How does a binder grip a surface that mixes greasy side chains, acidic groups and exposed backbone? It has to cover the nonpolar parts while giving the polar ones partners to replace the water they lose. That is the problem posed by this site on a bacterial RNA-binding S4 domain-containing protein, and the binder facing it is a nanobody. All structures and binding effects here are computed predictions, not experimental findings.

Target sequence: MVETSGPAIRLDKWLWHARFVKTRGLGADYAERGRVRLNGQPALKAHQNIRIGDVLTLGFGPKPRVVRVLGLGERRGPAPEAQMLYEDITPAG

Starting nanobody: QVQLQESGGGLVQPGGSLRLSCAASGTGYRFLAMGWYRQAPGKERELVASIKSSGKTNYAESVEGRFTISRDNVKNTLYLQMNSLKPEDTAMYYCRDLSYGSWGQGTQVTVSS

Here is the predicted structure of the unmutated complex.
């Protein structure tokens, strides 16, 4: 893959950084079970790379959420920091 | 690659004000999410204020109502207006591009009683 695509992070790690899952293992499990879509397509691998600007559909909780990746994160920080890694764009309803 | 340069720090009396600036430069730079962090001696860096390209802001409880984050898209500059400064605000303040993880070098703010 040519690096002109910019930096990337593993999906399972990002889900943990952004506090959508309590552990990376759970993030990996959800990804492999088809609970995550990346840009409209199922993400089938825990190590699937994602990049800034990607859109994820997360079928984790009582309602699915749609988020745009704004940052990759260096750590699983406190909730206010983690929330800056994405913009919630879930359709109103 | 993004380069960030903070300025505007200094020594100020309690109750005073300072305005920090963070100039962002680099080929193809796009602002999506940026923030100000601070680090007092012996403590971890903490997020003080952040702003997304949508305009949404967030503030640490300890500074809400006193600090205001803003940006100037023409100058590619992030600002932190700090009012009603307290000695506990003394720290090195860092600008960060939350999208790509870039850090500035920091600017010292010292609030002395």
């Amino acid at each position: 893959m040519v690096e002109t695509s910019g930096p990337a992070i593993r999906l399972d790690k990002w889900l943990w950084h952004a506090r959508f899952v309590k552990t990376r293992g759970l993030g990996a499990d959800y990804a492999e079970r088809g609970r995550v879509r990346l840009n409209g397509q199922p993400a089938l691998k825990a190590h699937q790379n994602i990049r800034i600007g990607d859109v994820l559909t997360l079928g984790f909780g009582p309602k699915p959420r749609v988020v745009r990746v704004l940052g990759l994160g260096e750590r699983r920080g406190p909730a206010p920091e983690a929330q800056m890694l994405y913009e919630d764009i879930t359709p109103a309803g | 690659q993004v380069q960030l340069q903070e300025s505007g720090g200094g020594l100020v009396q309690p109750g005073g004000s300072l305005r920090l600036s963070c100039a962002a430069s680099g080929t193809g730079y796009r602002f999506l999410a940026m923030g100000w962090y601070r680090q007092a001696p012996g403590k971890e860096r903490e997020l003080v204020a952040s702003i997304k390209s949508s305009g949404k802001t967030n503030y640490a409880e300890s500074v809400e109502g006193r600090f205001t984050i803003s940006r100037d898209n023409v100058k590619n500059t992030l600002y932190l207006q700090m009012n009603s400064l307290k000695p506990e605000d003394t720290a090195m303040y860092y600008c960060r591009d939350l999208s790509y993880g870039s850090w500035g070098q920091g600017t010292q703010v010292t609030v002395s009683s």

Residues are numbered sequentially along each chain, not by an antibody scheme. The site includes the target's helical P80, E81, Q83 and M84, strand residues Y86 and E87, and loop residues P7, I52, L70, L72 and E74. Every replacement is made in the nanobody and compared with the baseline, the best design so far.

Q: Should L98->A be considered a gain-of-binding variant?

A: Yes, it is predicted to gain binding. L98 in CDR3 rests against the target's M84, and alanine keeps that contact with just a methyl group. Elsewhere, the binder's L32 picks up the target's L70, while the binder's Y100 lets go of I52. The smaller side chain may allow the loops to settle closer. L98->A enters the baseline.

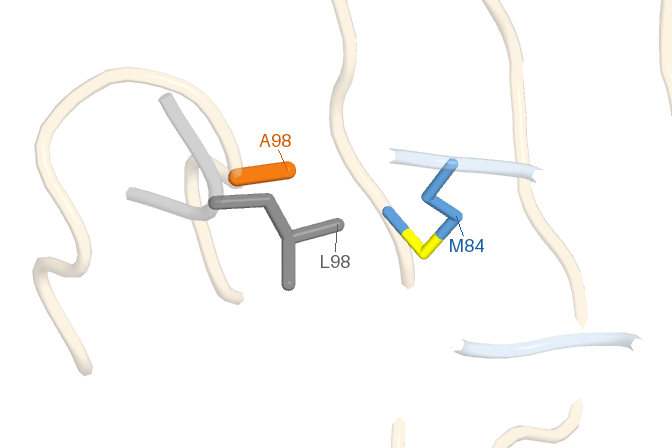
L98->A beside the target's M84, with the old side chain gray, the new one orange and target residues blue. Dashes in these pictures mark polar contacts in a single prediction; the discussion ignores those that don't recur across predictions.

Q: In the computational model, does N58->Y tighten or loosen the complex with the target?

A: It tightens the complex. N58 in CDR2 only grazes the target's P80 and Q83, whereas tyrosine lies against P80. An aromatic face is a good partner for a proline ring, which probably explains the gain. The baseline now carries N58->Y/L98->A.

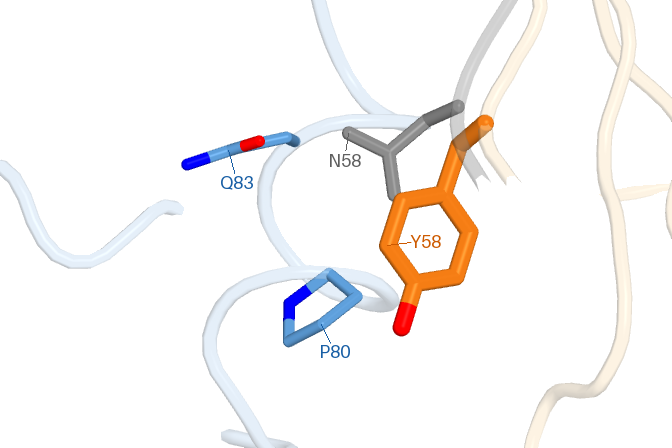
N58->Y with the target's P80 and Q83.

Q: Is predicted binding to the target worse or better with G35->D?

A: Much worse. Like the glycine in this CDR1 position, aspartate hardly reaches the target's M84. The binder's L47 and A98 both lose their hold on M84, and new contacts from its K52 to M84 and Y100 to I52 do not compensate. Adding a side chain here seems to disturb how the methionine is seated.

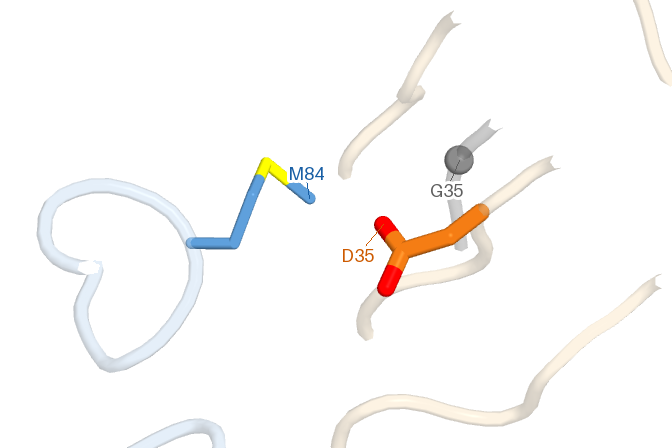
G35->D with the target's M84.

Q: How does A98->R look for binding in the model?

A: Very poor; binding deteriorates sharply. Arginine gives up alanine's contact with the target's M84 and merely brushes L70, G71 and L72. With alanine also ahead of leucine, this looks like a tight nonpolar space that has no use for a long, charged side chain.

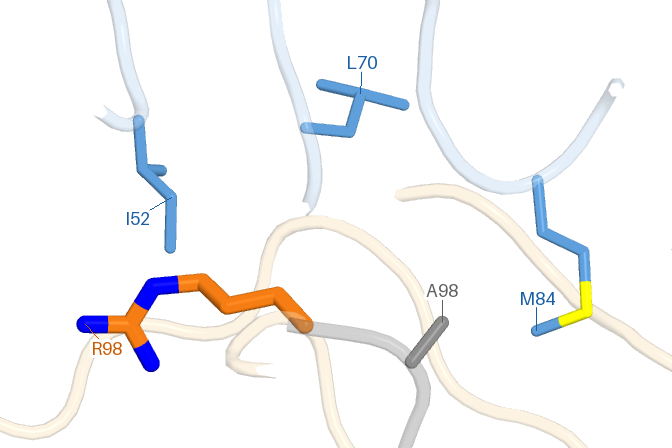
A98->R with the target's I52, L70 and M84.

Q: Is Y58->P tolerated without loss of predicted affinity?

A: No, a great deal is lost. Tyrosine covers the target's P80, but proline makes no lasting contact with the target. Proline also lacks a backbone NH and restricts the chain, so it may distort this end of CDR2.

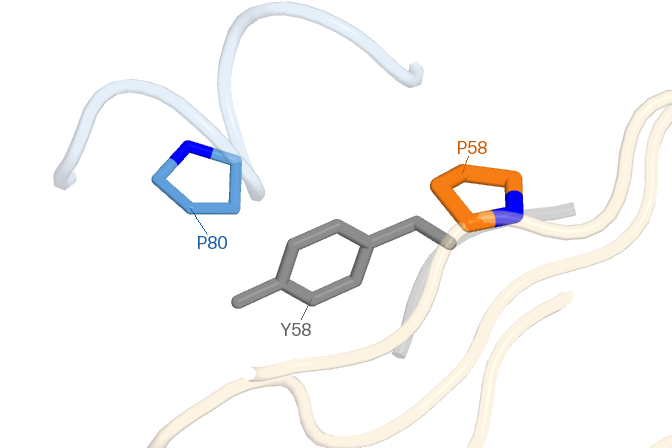
Y58->P with the target's P80.

Q: Should S50->N be considered a gain-of-binding variant?

A: No, it is predicted to lose binding. Serine and asparagine at this CDR2 position both sit against the target's M84, so the contacts alone do not explain the loss. A larger polar group may be awkward to bury next to methionine.

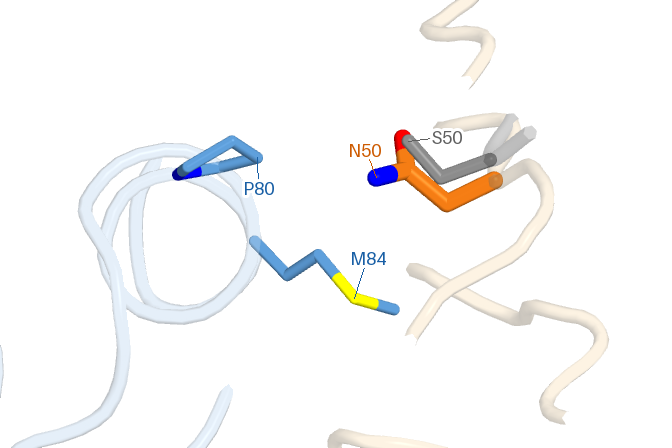
S50->N with the target's P80 and M84.

Q: Does Y58->W tighten or loosen the modelled complex?

A: Neither; it is about unchanged. Tryptophan covers the target's P80 as tyrosine does, and the binder's Y100 adds contacts with P7 and I52 to no clear benefit. Either aromatic ring appears to serve, and the baseline keeps tyrosine.

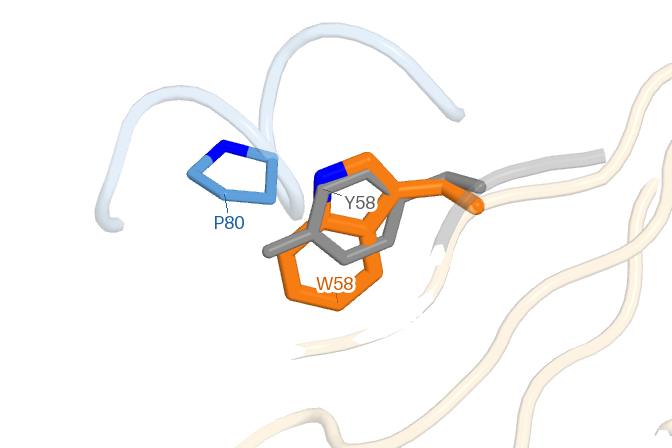
Y58->W with the target's P80.

Q: Is binding expected to be worse or better with F31->I?

A: Better. Neither side chain at this CDR1 position makes steady contact with the target, so the effect is presumably indirect, perhaps a shift in the loops. The binder's L32 now meets the target's I52, its Y100 meets P7, and its S99 forms a backbone-to-backbone hydrogen bond with L72. The baseline becomes F31->I/N58->Y/L98->A.

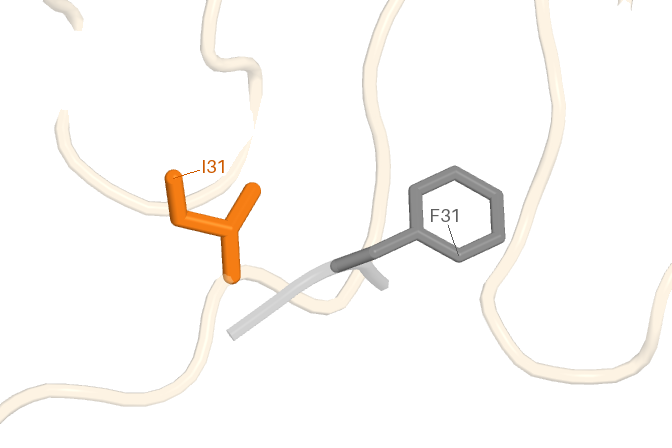
F31->I, with no target residue close enough to be drawn.

Q: How does S99->L look for predicted binding?

A: Very poor; binding falls steeply. S99 in CDR3 hydrogen-bonds to the target's backbone at L70 and L72. Leucine loses both bonds and leans on the target's I52, which the binder's L32 and Y100 no longer touch. A salt bridge gained between the binder's R96 and E81 does not rescue it. Serine's small size and hydroxyl probably both matter.

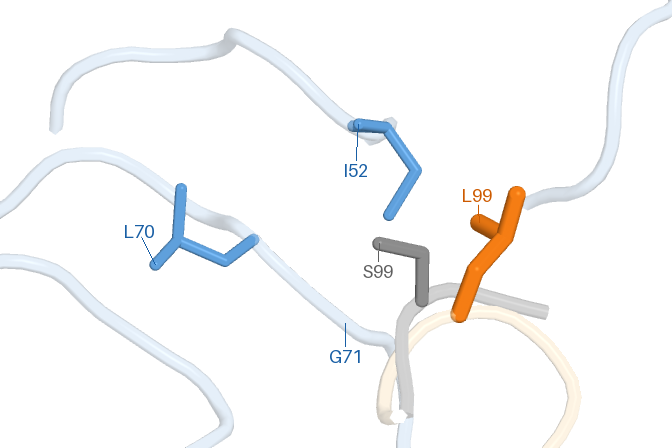
S99->L with the target's I52, L70 and G71.

Q: On the baseline that now includes I31, is Y58->P tolerated without loss of predicted affinity?

A: No, affinity is lost. Proline again leaves the target's P80 without its aromatic partner. The binder's S54 gains a close contact with E87, which is not enough. Seeing a loss on both backgrounds strengthens the case for an aromatic ring at 58.

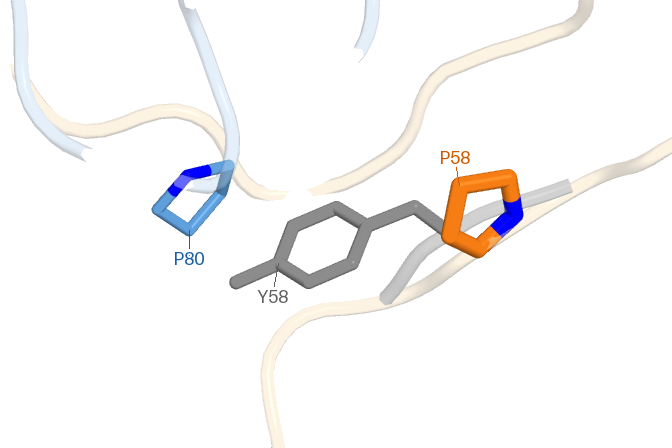
Y58->P on the newer baseline, with the target's P80.

Q: Should K56->S be considered a gain-of-binding variant?

A: No, predicted binding is essentially neutral. K56 in CDR2 forms a salt bridge with the target's E87 in the starting design, but in the baseline it only skims that residue, as does serine. There is apparently little left to lose, and lysine stays.

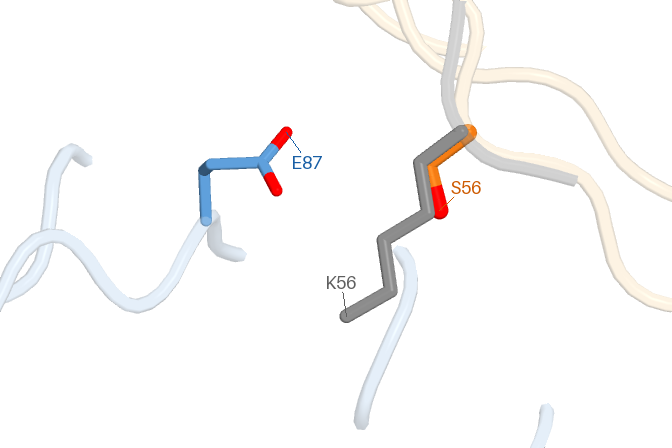
K56->S with the target's E87.

Q: In the model, does L32->I tighten or loosen the complex?

A: It loosens the complex. L32 in CDR1 spans the target's I52 and L70, while isoleucine holds only L70. The two side chains are equally large, but isoleucine branches nearer the backbone, so shape is the likely cause.

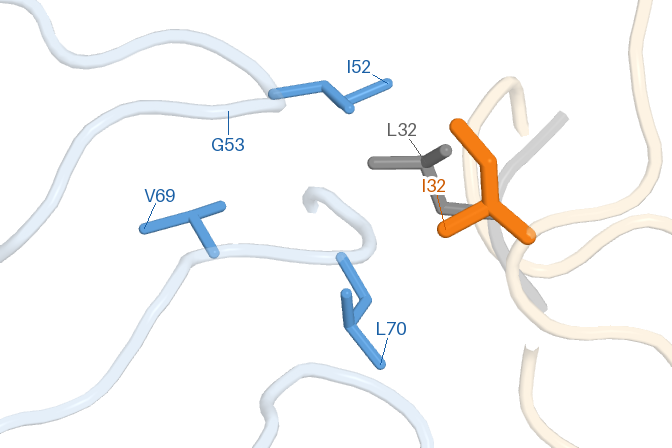
L32->I with the target's I52, G53, V69 and L70.

Q: Is predicted binding worse or better with S53->I?

A: Neither; it is about the same. This CDR2 position makes no stable contact with the target as either serine or isoleucine. The added nonpolar surface seems to find nothing to cover, and serine remains.

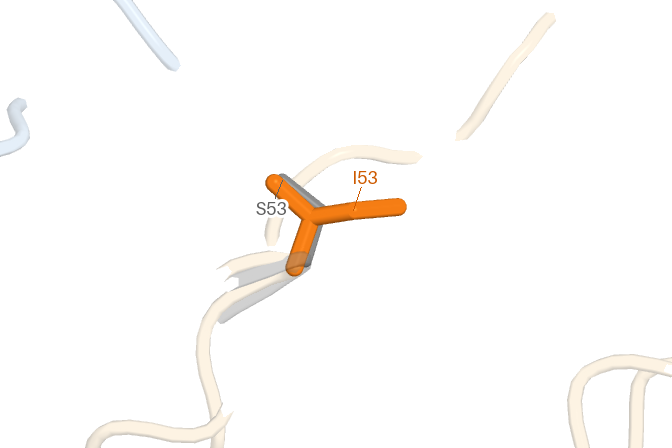
S53->I, with no target residue near enough to be drawn.

Q: How does Y29->K look for binding in the model?

A: Unremarkable, with binding little changed. Y29 in CDR1 lies against the target's P7. Lysine drops that contact, and the backbone hydrogen bond between the binder's S99 and the target's L72 also goes. Neither seems to contribute much. The baseline keeps tyrosine.

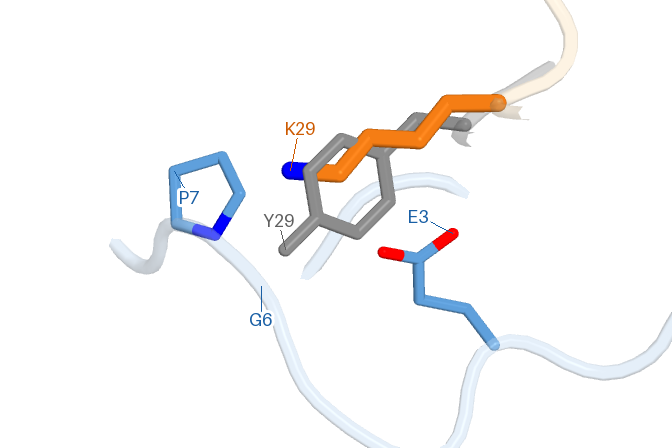
Y29->K with the target's E3, G6 and P7.

Q: Is G35->M tolerated without loss of predicted affinity?

A: No, the loss is large. Methionine does reach the target's M84, as now does the binder's K52, but the binder's L47 and A98 lose M84 and its A33 loses L70. Since a charged and a nonpolar replacement both cost so much, the likely value of glycine is the room it leaves.

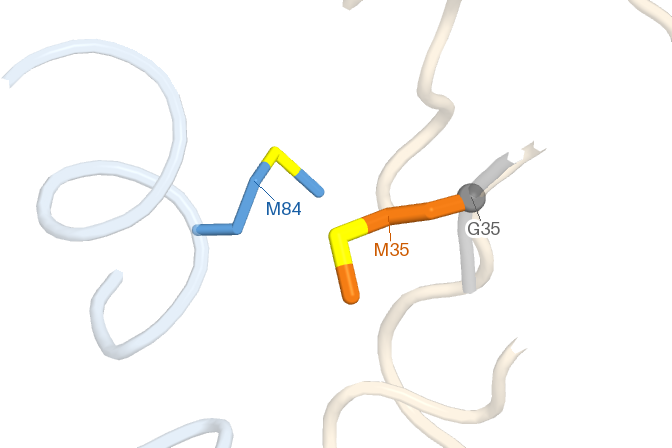
G35->M with the target's M84.

Q: Should M34->R be considered a gain-of-binding variant?

A: No, it loses binding in the model. Both residues at this CDR1 position make only glancing contact with the target's M84, so the interface offers no explanation. This side chain usually points into a nanobody's core, where a charge could unsettle the loop.

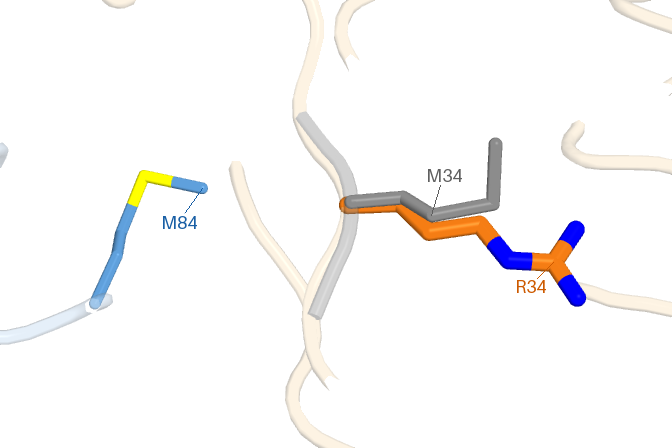
M34->R with the target's M84.

Q: Does S99->W tighten or loosen the computed complex?

A: It loosens it greatly. Like leucine, tryptophan forfeits the hydrogen bonds to the target's L70 and L72 and takes over I52 from the binder's L32 and Y100. The binder's R96 again gains a salt bridge with E81. As the L72 bond disappears harmlessly with Y29->K, the lost L70 bond and the crowding are the likelier causes.

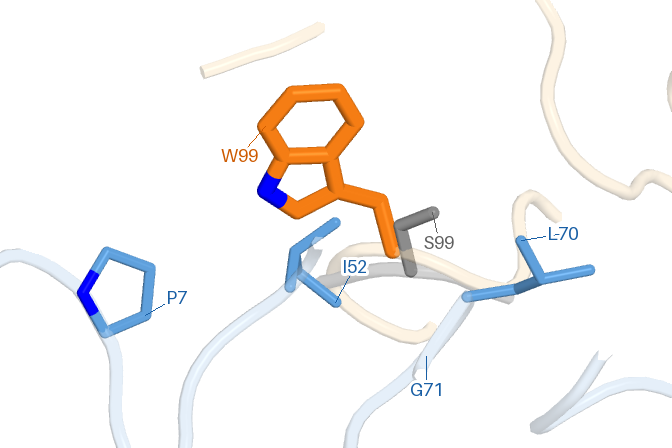
S99->W with the target's P7, I52, L70 and G71.

Q: Is modelled binding worse or better with S50->R?

A: Worse. Arginine still touches the target's M84 but gains no salt bridge, despite the glutamates in this site. Together with the asparagine result, this suggests that larger polar side chains fit poorly beside the methionine.

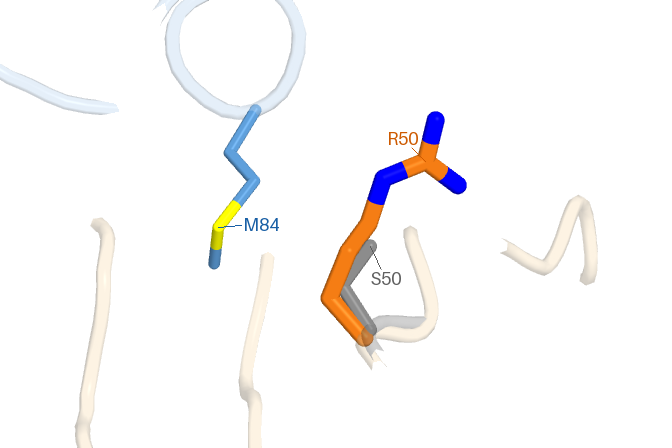
S50->R with the target's M84.

Q: How does Y29->N look for predicted binding?

A: Unremarkable, with binding about the same. As with lysine, the contact with the target's P7 disappears, along with the bond from the binder's S99 to L72. Position 29 appears to be a forgiving edge of the interface, and the baseline stands.

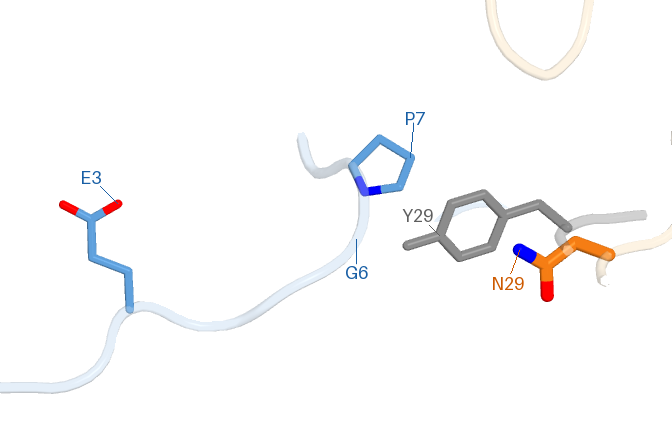
Y29->N with the target's E3, G6 and P7.

The best design overall is F31->I/N58->Y/L98->A. It is predicted to bind far better than the starting nanobody, and its modelled interface is a confident one.

Final nanobody: QVQLQESGGGLVQPGGSLRLSCAASGTGYRILAMGWYRQAPGKERELVASIKSSGKTYYAESVEGRFTISRDNVKNTLYLQMNSLKPEDTAMYYCRDASYGSWGQGTQVTVSS

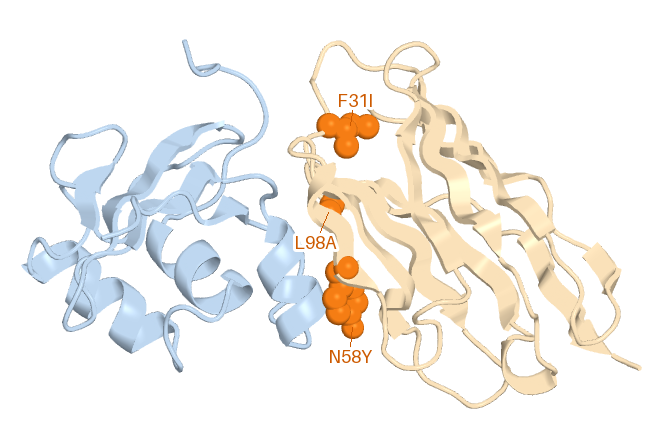
The whole final complex, with the target pale blue, the binder pale orange and the side chains that differ from the start as orange spheres.

Q: What does this target want from a binder?

A: The predictions favor a close fit around the target's M84, made by the binder's L47, a small S50 and a small A98, with G35 leaving room. They favor tyrosine or tryptophan at 58 over the target's P80, leucine at 32 across I52 and L70, and serine at 99 to hydrogen-bond with the L70 backbone. Isoleucine is preferred to phenylalanine at 31, apparently indirectly.

Other binder contacts are present but untested by replacement. K52 bonds to the backbone of the target's Q83 and Y86, S54 bonds to E87, R96 pairs with E74, A33 touches L70, and Y100 covers P7 and I52. Binder positions 29, 53 and 56 accept the changes tried.

The predictions argue against added bulk at 35, 50, 98 or 99, proline at 58, isoleucine at 32 and arginine at 34. A new contact appears to be worth little here if it displaces the neighbors already holding the target.